# Editing a minibinder against a Spiroplasma nuclease

The target was the putative pre-16S rRNA nuclease from Spiroplasma.

Target sequence: MAKYYLAVDVGSKTLGLATSQGLIATGYGVYRFPENDFLQAAQYLAGLITTEQFSDIIVGYPKNMNNTIGPRALMVSDFVNLLKQLLDPTITIHLVDERLTTHQAHQIMLEANLSRQKRKQKKDSLAAQLILETYLHQK

Starting minibinder: DLEEDLRKYLNAIRRLLELIIELIREIIRVINESGDEERIRELAREIIYIIRMVIGVMEYMIEDIEDAQ

Folding the sequences together gives this model.
């Protein structure tokens, strides 16, 4: 199966998305859903994955700096479990261990980049893009 | 507004540098407590990653100044 990557930054109201067919990640957009409606988010994502034929799904997994599991990581785990129930077993989901400092750095960059992207109207999928680039460079 | 954008970029650089300082302090702690070389390397890679972000913001600043001329 040809590799087509989708990275997902899971929030309580949003999925930030980025894609790649190789080593370079490109922003793919943001899907908004009712707060904590992870079934709706998972159904949307599973439909997108199937329609666009993504082979590998990369999900950021934000552990605390001391490598312990906090509430945000648990939320992501729950979301991934829902998503697995909706996907063809041949599609692989990878968790990318992401420290809170890395997540904070991504947020700082998102805020700074907004002043340059005023006309583009993209709610930035920068977090998903950086998650995907991290995964691709570790391979 | 160039001046406002430059202030935002400088604030972003300051905040990124603070994260680097936190990571350096953690490396020092690991050296003193265990000397875990794999942990030290992992933290150093994160610092390098954040340094690349700082460089990127500086490049934005330079571009914006040049575009204003």
């Amino acid at each position: 199966m040809a590799k087509y990557y989708l990275a997902v930054d899971v929030g309580s109201k949003t999925l930030g998305l980025a894609t790649s067919q190789g080593l370079i990640a490109t922003g793919y957009g943001v899907y908004r859903f009712p707060e904590n409606d992870f079934l709706q988010a998972a159904q949307y994502l599973a439909g997108l994955i199937t329609t666009e034929q993504f082979s590998d799904i990369i999900v950021g997994y934000p552990k605390n700096m001391n490598n312990t599991i906090g509430p945000r990581a648990l939320m992501v785990s729950d979301f991934v479990n829902l998503l697995k129930q909706l996907l063809d077993p041949t599609i692989t989901i990878h968790l990318v261990d992401e420290r809170l400092t890395t997540h904070q750095a991504h947020q700082i960059m998102l805020e700074a980049n907004l002043s340059r992207q005023k006309r583009k109207q993209k709610k930035d999928s920068l977090a998903a893009q950086l998650i995907l680039e991290t995964y691709l460079h570790q391979k | 507004d160039l001046e406002e954008d430059l202030r935002k970029y400088l604030n972003a650089i300051r905040r990124l540098l603070e994260l680097i300082i936190e990571l350096i302090r953690e490396i020092i702690r690991v050296i003193n407590e265990s000397g875990d070389e794999e942990r030290i390397r992992e933290l150093a890679r994160e610092i390098i990653y954040i340094i690349r972000m700082v460089i990127g913001v500086m490049e934005y600043m330079i571009e914006d100044i040049e575009d204003a001329q």

Every structure and change in binding described here was computed, and none was measured.

Mutant 1. The edit p.Glu42Tyr, in the binder's second helix, was predicted to leave binding about the same. Whether this side chain was acidic or aromatic, the binder could not be placed reliably on the target, so there were no contacts to compare. The starting design was retained.

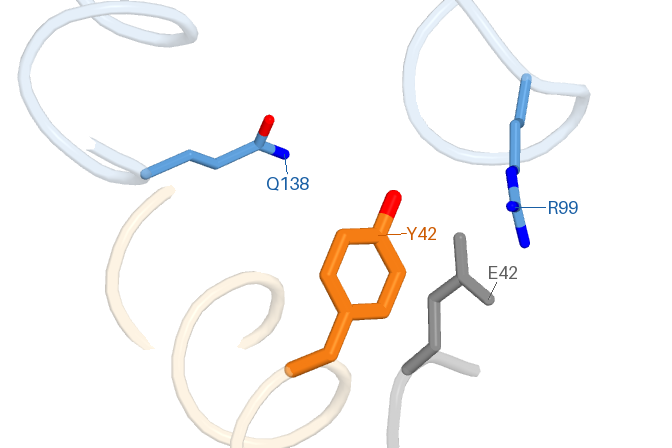
The edit p.Glu42Tyr, with the old side chain in gray, the new one in orange, and target residues Arg99 and Gln138 in blue. Dashes in these pictures mark polar contacts in a single prediction; some don't hold up in repeat predictions, and the text doesn't count them.

Mutant 2. Farther along that helix, p.Tyr60Trp was predicted to strengthen binding greatly. The binder now took up a well-defined position, with Trp60 resting against the target's Met109, Ala112, Asn113, Arg116 and Leu126. The larger indole ring probably covered this partly nonpolar patch more fully than tyrosine could. This became the best design so far.

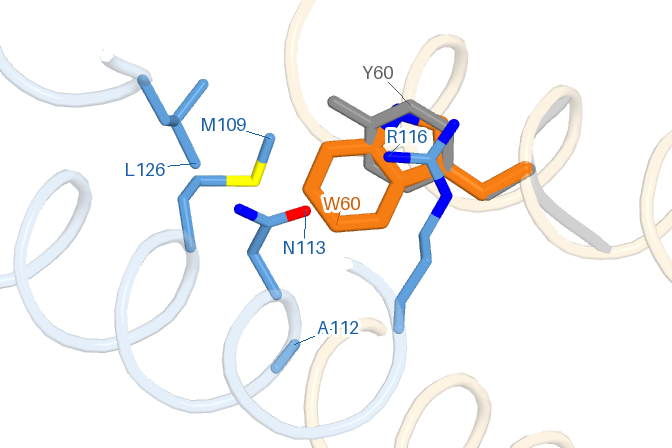
The edit p.Tyr60Trp beside target Met109, Ala112, Asn113, Arg116 and Leu126, with the old binder superimposed on the new pose.

Mutant 3. In the first helix, p.Tyr9Glu was predicted to be tolerated, with no clear gain. Tyr9 had leaned against the target's Arg116, whereas Glu9 formed a salt bridge with it, as did the binder's Asp64. Charge pairing may simply have made up for the lost ring contact. The edit was not kept.

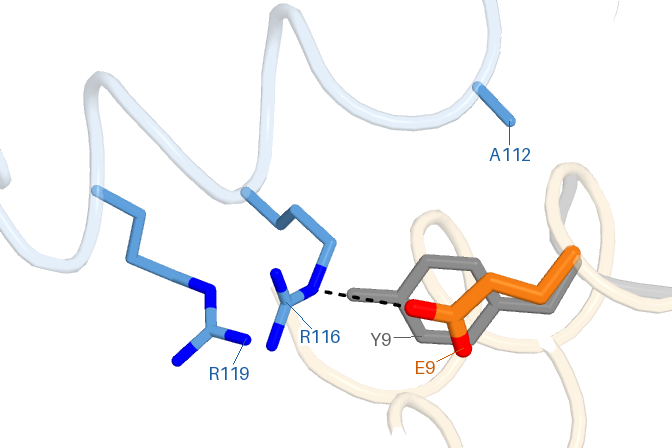
The edit p.Tyr9Glu near target Ala112, Arg116 and Arg119.

Mutant 4. The combination p.Asp5Ala/p.Met53Leu/p.Trp60Tyr was expected to reduce affinity sharply and was dropped. Asp5 had made a hydrogen bond to the target's Ser115 and a salt bridge to its Arg119, while Met53 had lain against target Ala105, His106 and Met109. Afterward, no dependable complex emerged. Undoing the tryptophan of mutant 2 probably contributed, but the effects of the other edits could not be separated.

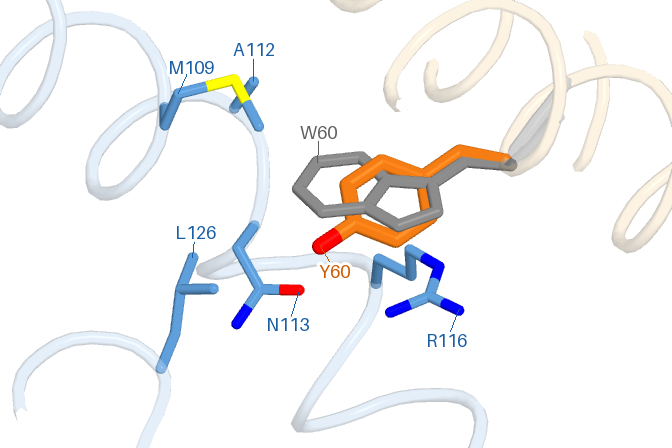
The edit p.Trp60Tyr, overlaid on the earlier pose, with target Met109, Ala112, Asn113, Arg116 and Leu126.

Mutant 5. With p.Tyr9Lys, binding was predicted to weaken greatly. Lys9 gave up the tyrosine's contact with target Arg116 and only grazed Ala112 and Ser115. The binder's Leu23 gained a contact with target Thr101, but its Tyr49, Met53 and Asp64 lost interactions with target Glu133, His106 and Lys120, respectively. A positive charge was plausibly unwelcome near the target's Arg116 and Arg119. Tyr9 stayed.

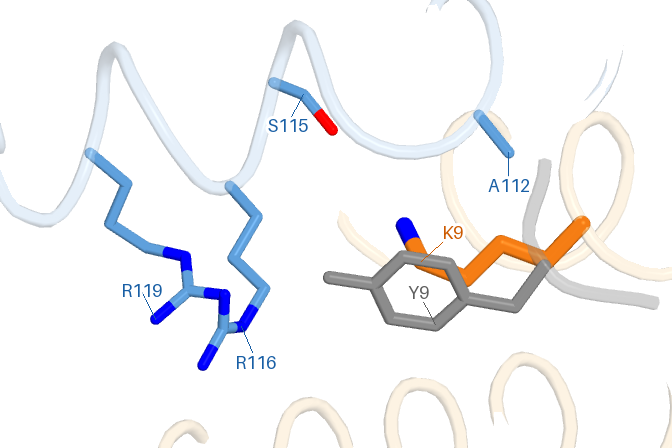
The edit p.Tyr9Lys with target Ala112, Ser115, Arg116 and Arg119.

Mutant 6. Together, p.Arg15Ile/p.Glu42Gln/p.Glu63Thr were predicted to be damaging and were set aside. Binder positions 15, 42 and 63 lost their salt bridges to target Glu111, Arg99 and Arg116, respectively, although Ile15 still touched target Ile108. The binder's Glu46 also lost a hydrogen bond to target Thr102. New polar contacts with the target's Ser115 and Arg116 apparently did not compensate, though no single edit could be blamed.

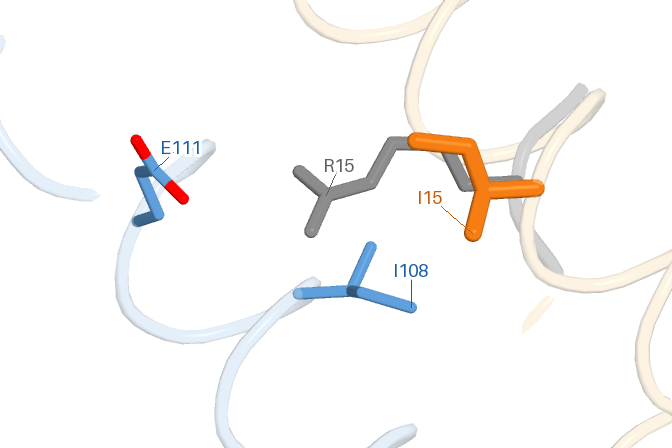
The edit p.Arg15Ile beside target Ile108 and Glu111.

Mutant 7. The second-helix edit p.Val57Tyr was expected to reduce affinity substantially. Val57 had sat against the target's Met109, and with tyrosine there the binder no longer had a trustworthy placement. A space suited to compact valine was probably too tight for an aromatic ring. Valine was retained.

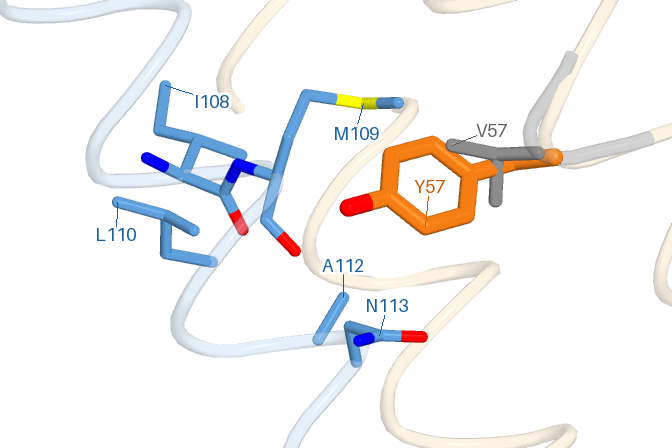
The edit p.Val57Tyr, overlaid on the earlier pose, with target Ile108, Met109, Leu110, Ala112 and Asn113.

Mutant 8. Spanning both helices, p.Lys8Leu/p.Ala12Leu/p.Glu46Asn was predicted to be severely damaging and was discarded. Lys8 and Ala12 had only brushed the target, but Glu46 had hydrogen-bonded to its Thr101 and Thr102, including the Thr102 backbone. The mutant's position on the target was uncertain. Loss of the carboxylate or crowding by a leucine could have been responsible.

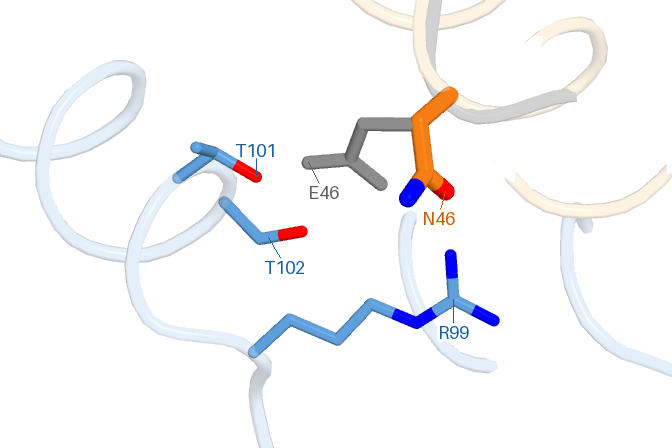
The edit p.Glu46Asn, overlaid on the earlier pose, with target Arg99, Thr101 and Thr102.

Mutant 9. On its own, p.Met53Leu was expected to enhance affinity. Leu53 kept methionine's contact with target Met109 but not those with Ala105 and His106, while the binder's Tyr49 gained a contact with target Thr134. The contacts did not clearly explain the gain, though the shorter, less flexible leucine may have let the helix settle better. This became the best design so far.

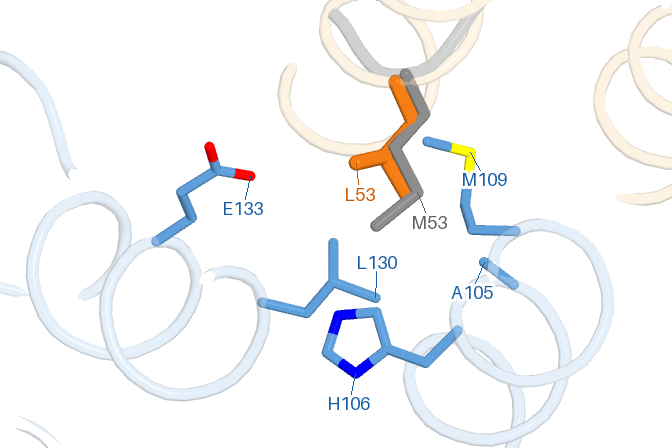
The edit p.Met53Leu among target Ala105, His106, Met109, Leu130 and Glu133.

Mutant 10. The set p.Tyr9Glu/p.Ile21Arg/p.Gly56Met was predicted to be advantageous, and all three edits were carried forward. Glu9 traded tyrosine's contacts with target Arg116 and Arg119 for a salt bridge to Arg116. Met56 reached target Met109, which glycine had not, and position 21 made no lasting target contact before or after. Among other shifts, the binder's Leu19 met target Ile108 and its Arg52 paired with target Glu133. Extra nonpolar cover for Met109 was an appealing explanation, since p.Tyr9Glu alone had been neutral earlier, but Met56 was never tested separately.

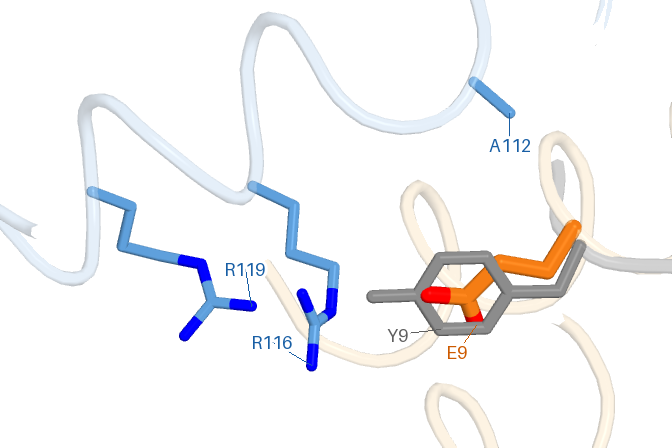
The edit p.Tyr9Glu alongside target Ala112, Arg116 and Arg119.

Mutant 11. Combining p.Glu9Arg/p.Glu46Asp/p.Ile50Phe was predicted to weaken binding, so none was kept. Arg9 hydrogen-bonded to the target's Ser115 and Ala112 backbone, but put a positive charge beside target Arg116 where a salt bridge had been. The shorter Asp46 paired with target Arg99 instead of bonding to Thr101 and Thr102. Phe50 touched those threonines as well as target Ala105, isoleucine's old partner. Repulsion and lost hydrogen bonds, including those from binder Tyr49 to target Thr134 and binder Arg52 to target His137, may have outweighed the additions.

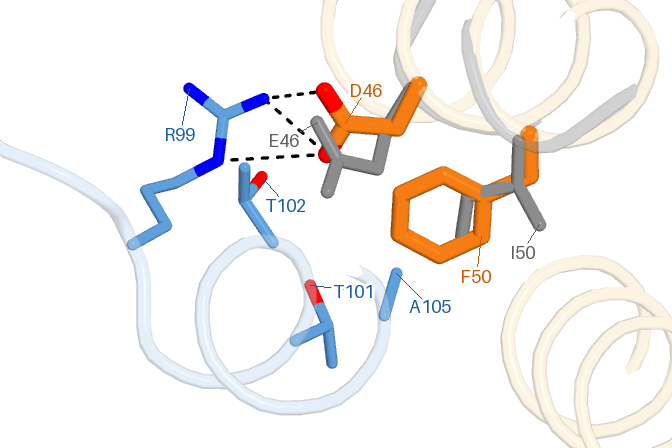
The edits p.Glu46Asp/p.Ile50Phe with target Arg99, Thr101, Thr102 and Ala105.

Mutant 12. Made alone, p.Trp60Tyr was expected to reduce affinity. Tyr60 still lay against the target's Arg116 but no longer reached Met109, Asn113 or Leu126, and the binder's Glu9 lost its salt bridge to Arg116. As in mutant 2, the broader ring seemed to fit this patch better. Trp60 stayed.

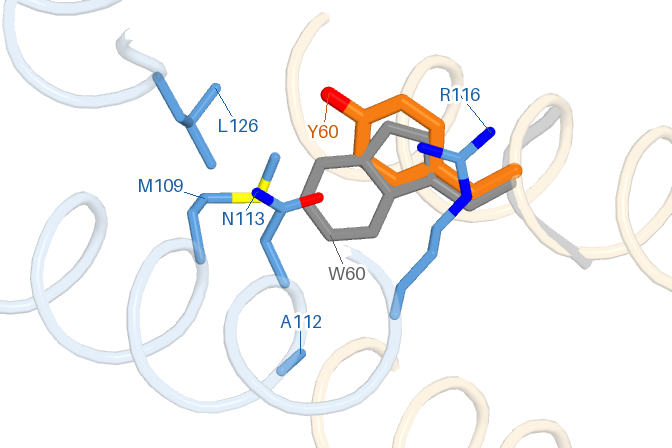
The edit p.Trp60Tyr among target Met109, Ala112, Asn113, Arg116 and Leu126.

Mutant 13. Early in the second helix, p.Arg39Met was predicted to make little difference to binding. Arg39 had been close to the target's similarly charged Arg99, while Met39 had no persistent partner on the target. Any repulsion was probably mild, perhaps because water screened the charges. The edit was not adopted.

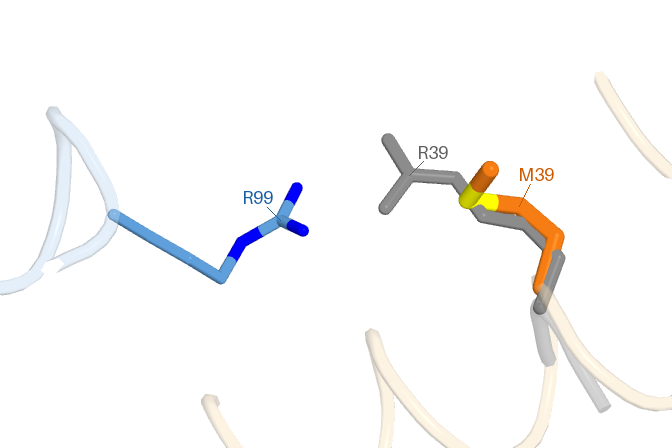
The edit p.Arg39Met near target Arg99.

Mutant 14. The edit p.Arg45Lys was predicted to be tolerated but brought no advantage, so Arg45 remained. Lys45 preserved the hydrogen bond from the binder's backbone to target His137. Arginine's bond to the His137 backbone disappeared, as did the bond from the binder's Arg52 to that histidine, suggesting that neither mattered much.

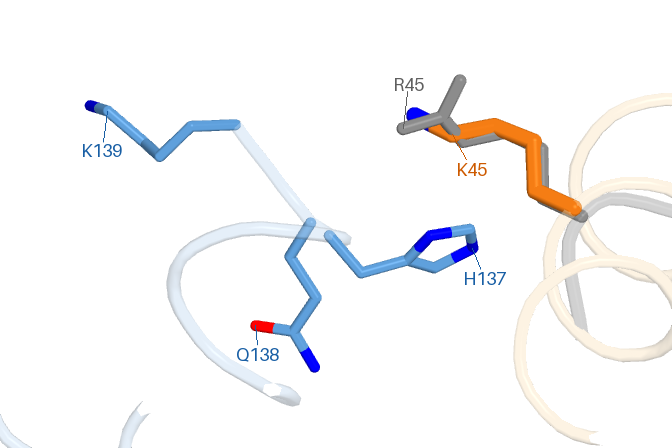
The edit p.Arg45Lys beside target His137, Gln138 and Lys139.

Mutant 15. Nearby, p.Leu43Glu was predicted to be highly damaging and was rejected. Leu43 had only skimmed the target's Arg99, yet the mutant could not be positioned with any certainty. Interface contacts did not explain this. The leucine may have supported the binder's own hydrophobic core, where a charge would be costly.

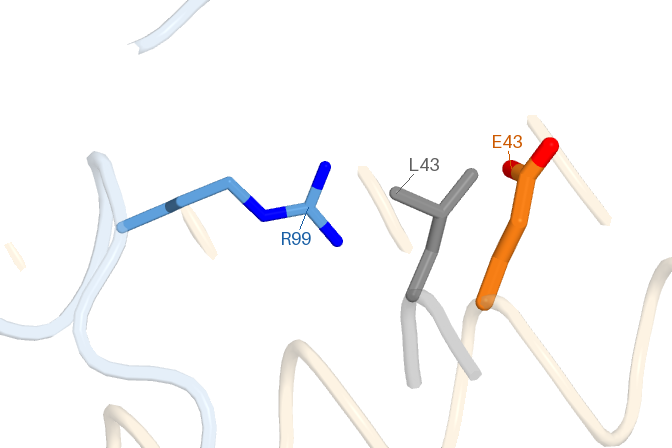
The edit p.Leu43Glu near target Arg99.

Mutant 16. With p.Ala12Leu/p.Arg45Ile/p.Ile48Phe, binding was predicted to weaken greatly, and the edits were not kept. Leu12 pressed against target Ile108 and Ala112, which alanine had hardly reached, while Ile45 and Phe48 both lay against target His137. However, Arg45's bond to the His137 backbone was gone, and the binder's Leu19, Arg52 and Trp60 lost contacts with target Ile108, His137 and Asn113, respectively. Added bulk may have shifted the binder, though the responsible edit was not isolated.

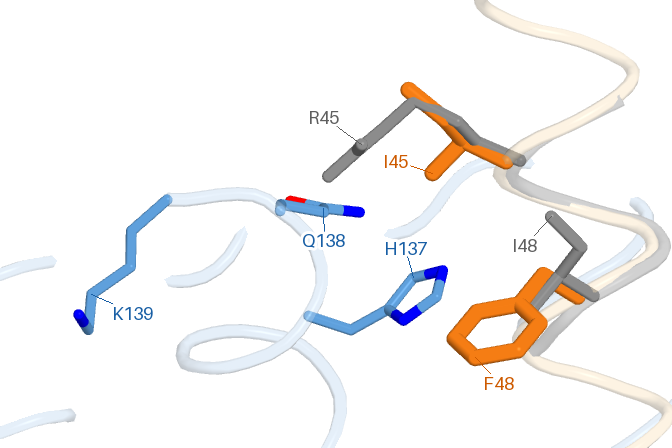
The edits p.Arg45Ile/p.Ile48Phe with target His137, Gln138 and Lys139.

The best design overall was mutant 10, which differed from the start by p.Tyr9Glu/p.Ile21Arg/p.Met53Leu/p.Gly56Met/p.Tyr60Trp. It had a confidently modelled interface and was predicted to bind far better than the starting design.

Final sequence: DLEEDLRKELNAIRRLLELIRELIREIIRVINESGDEERIRELAREIIYIIRLVIMVMEWMIEDIEDAQ

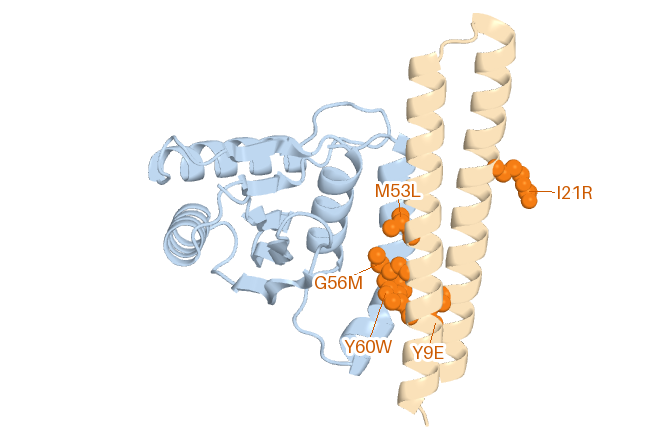
The final complex, with the target in pale blue, the binder in pale orange, and side chains that differ from the start as orange spheres.

The predictions favored a binder that covered the target's Met109 with well-fitted nonpolar side chains. Tryptophan at binder position 60 had the clearest support, followed by leucine at 53. Compact Val57 and the less certain Met56 completed this cluster, while the binder's Leu16, Leu19 and Ile50 covered the area around target Ala105 and Ile108, and its Tyr49 spanned from target Thr102 to His137.

Around that center, the favored design presented acidic residues at 5, 9, 63, 64 and 67 to the target's basic stretch of Arg116, Arg119, Lys120 and Lys122, although tyrosine served about as well at 9. It also kept Glu46 against target Thr101 and Thr102, and Arg15 against target Glu111, both edited only in combinations. The predictions argued against a positive charge at binder position 9, tyrosine at 57 or 60, and glutamate in place of Leu43. More tentatively, they favored keeping position 12 small, since both mutants with leucine there fared far worse.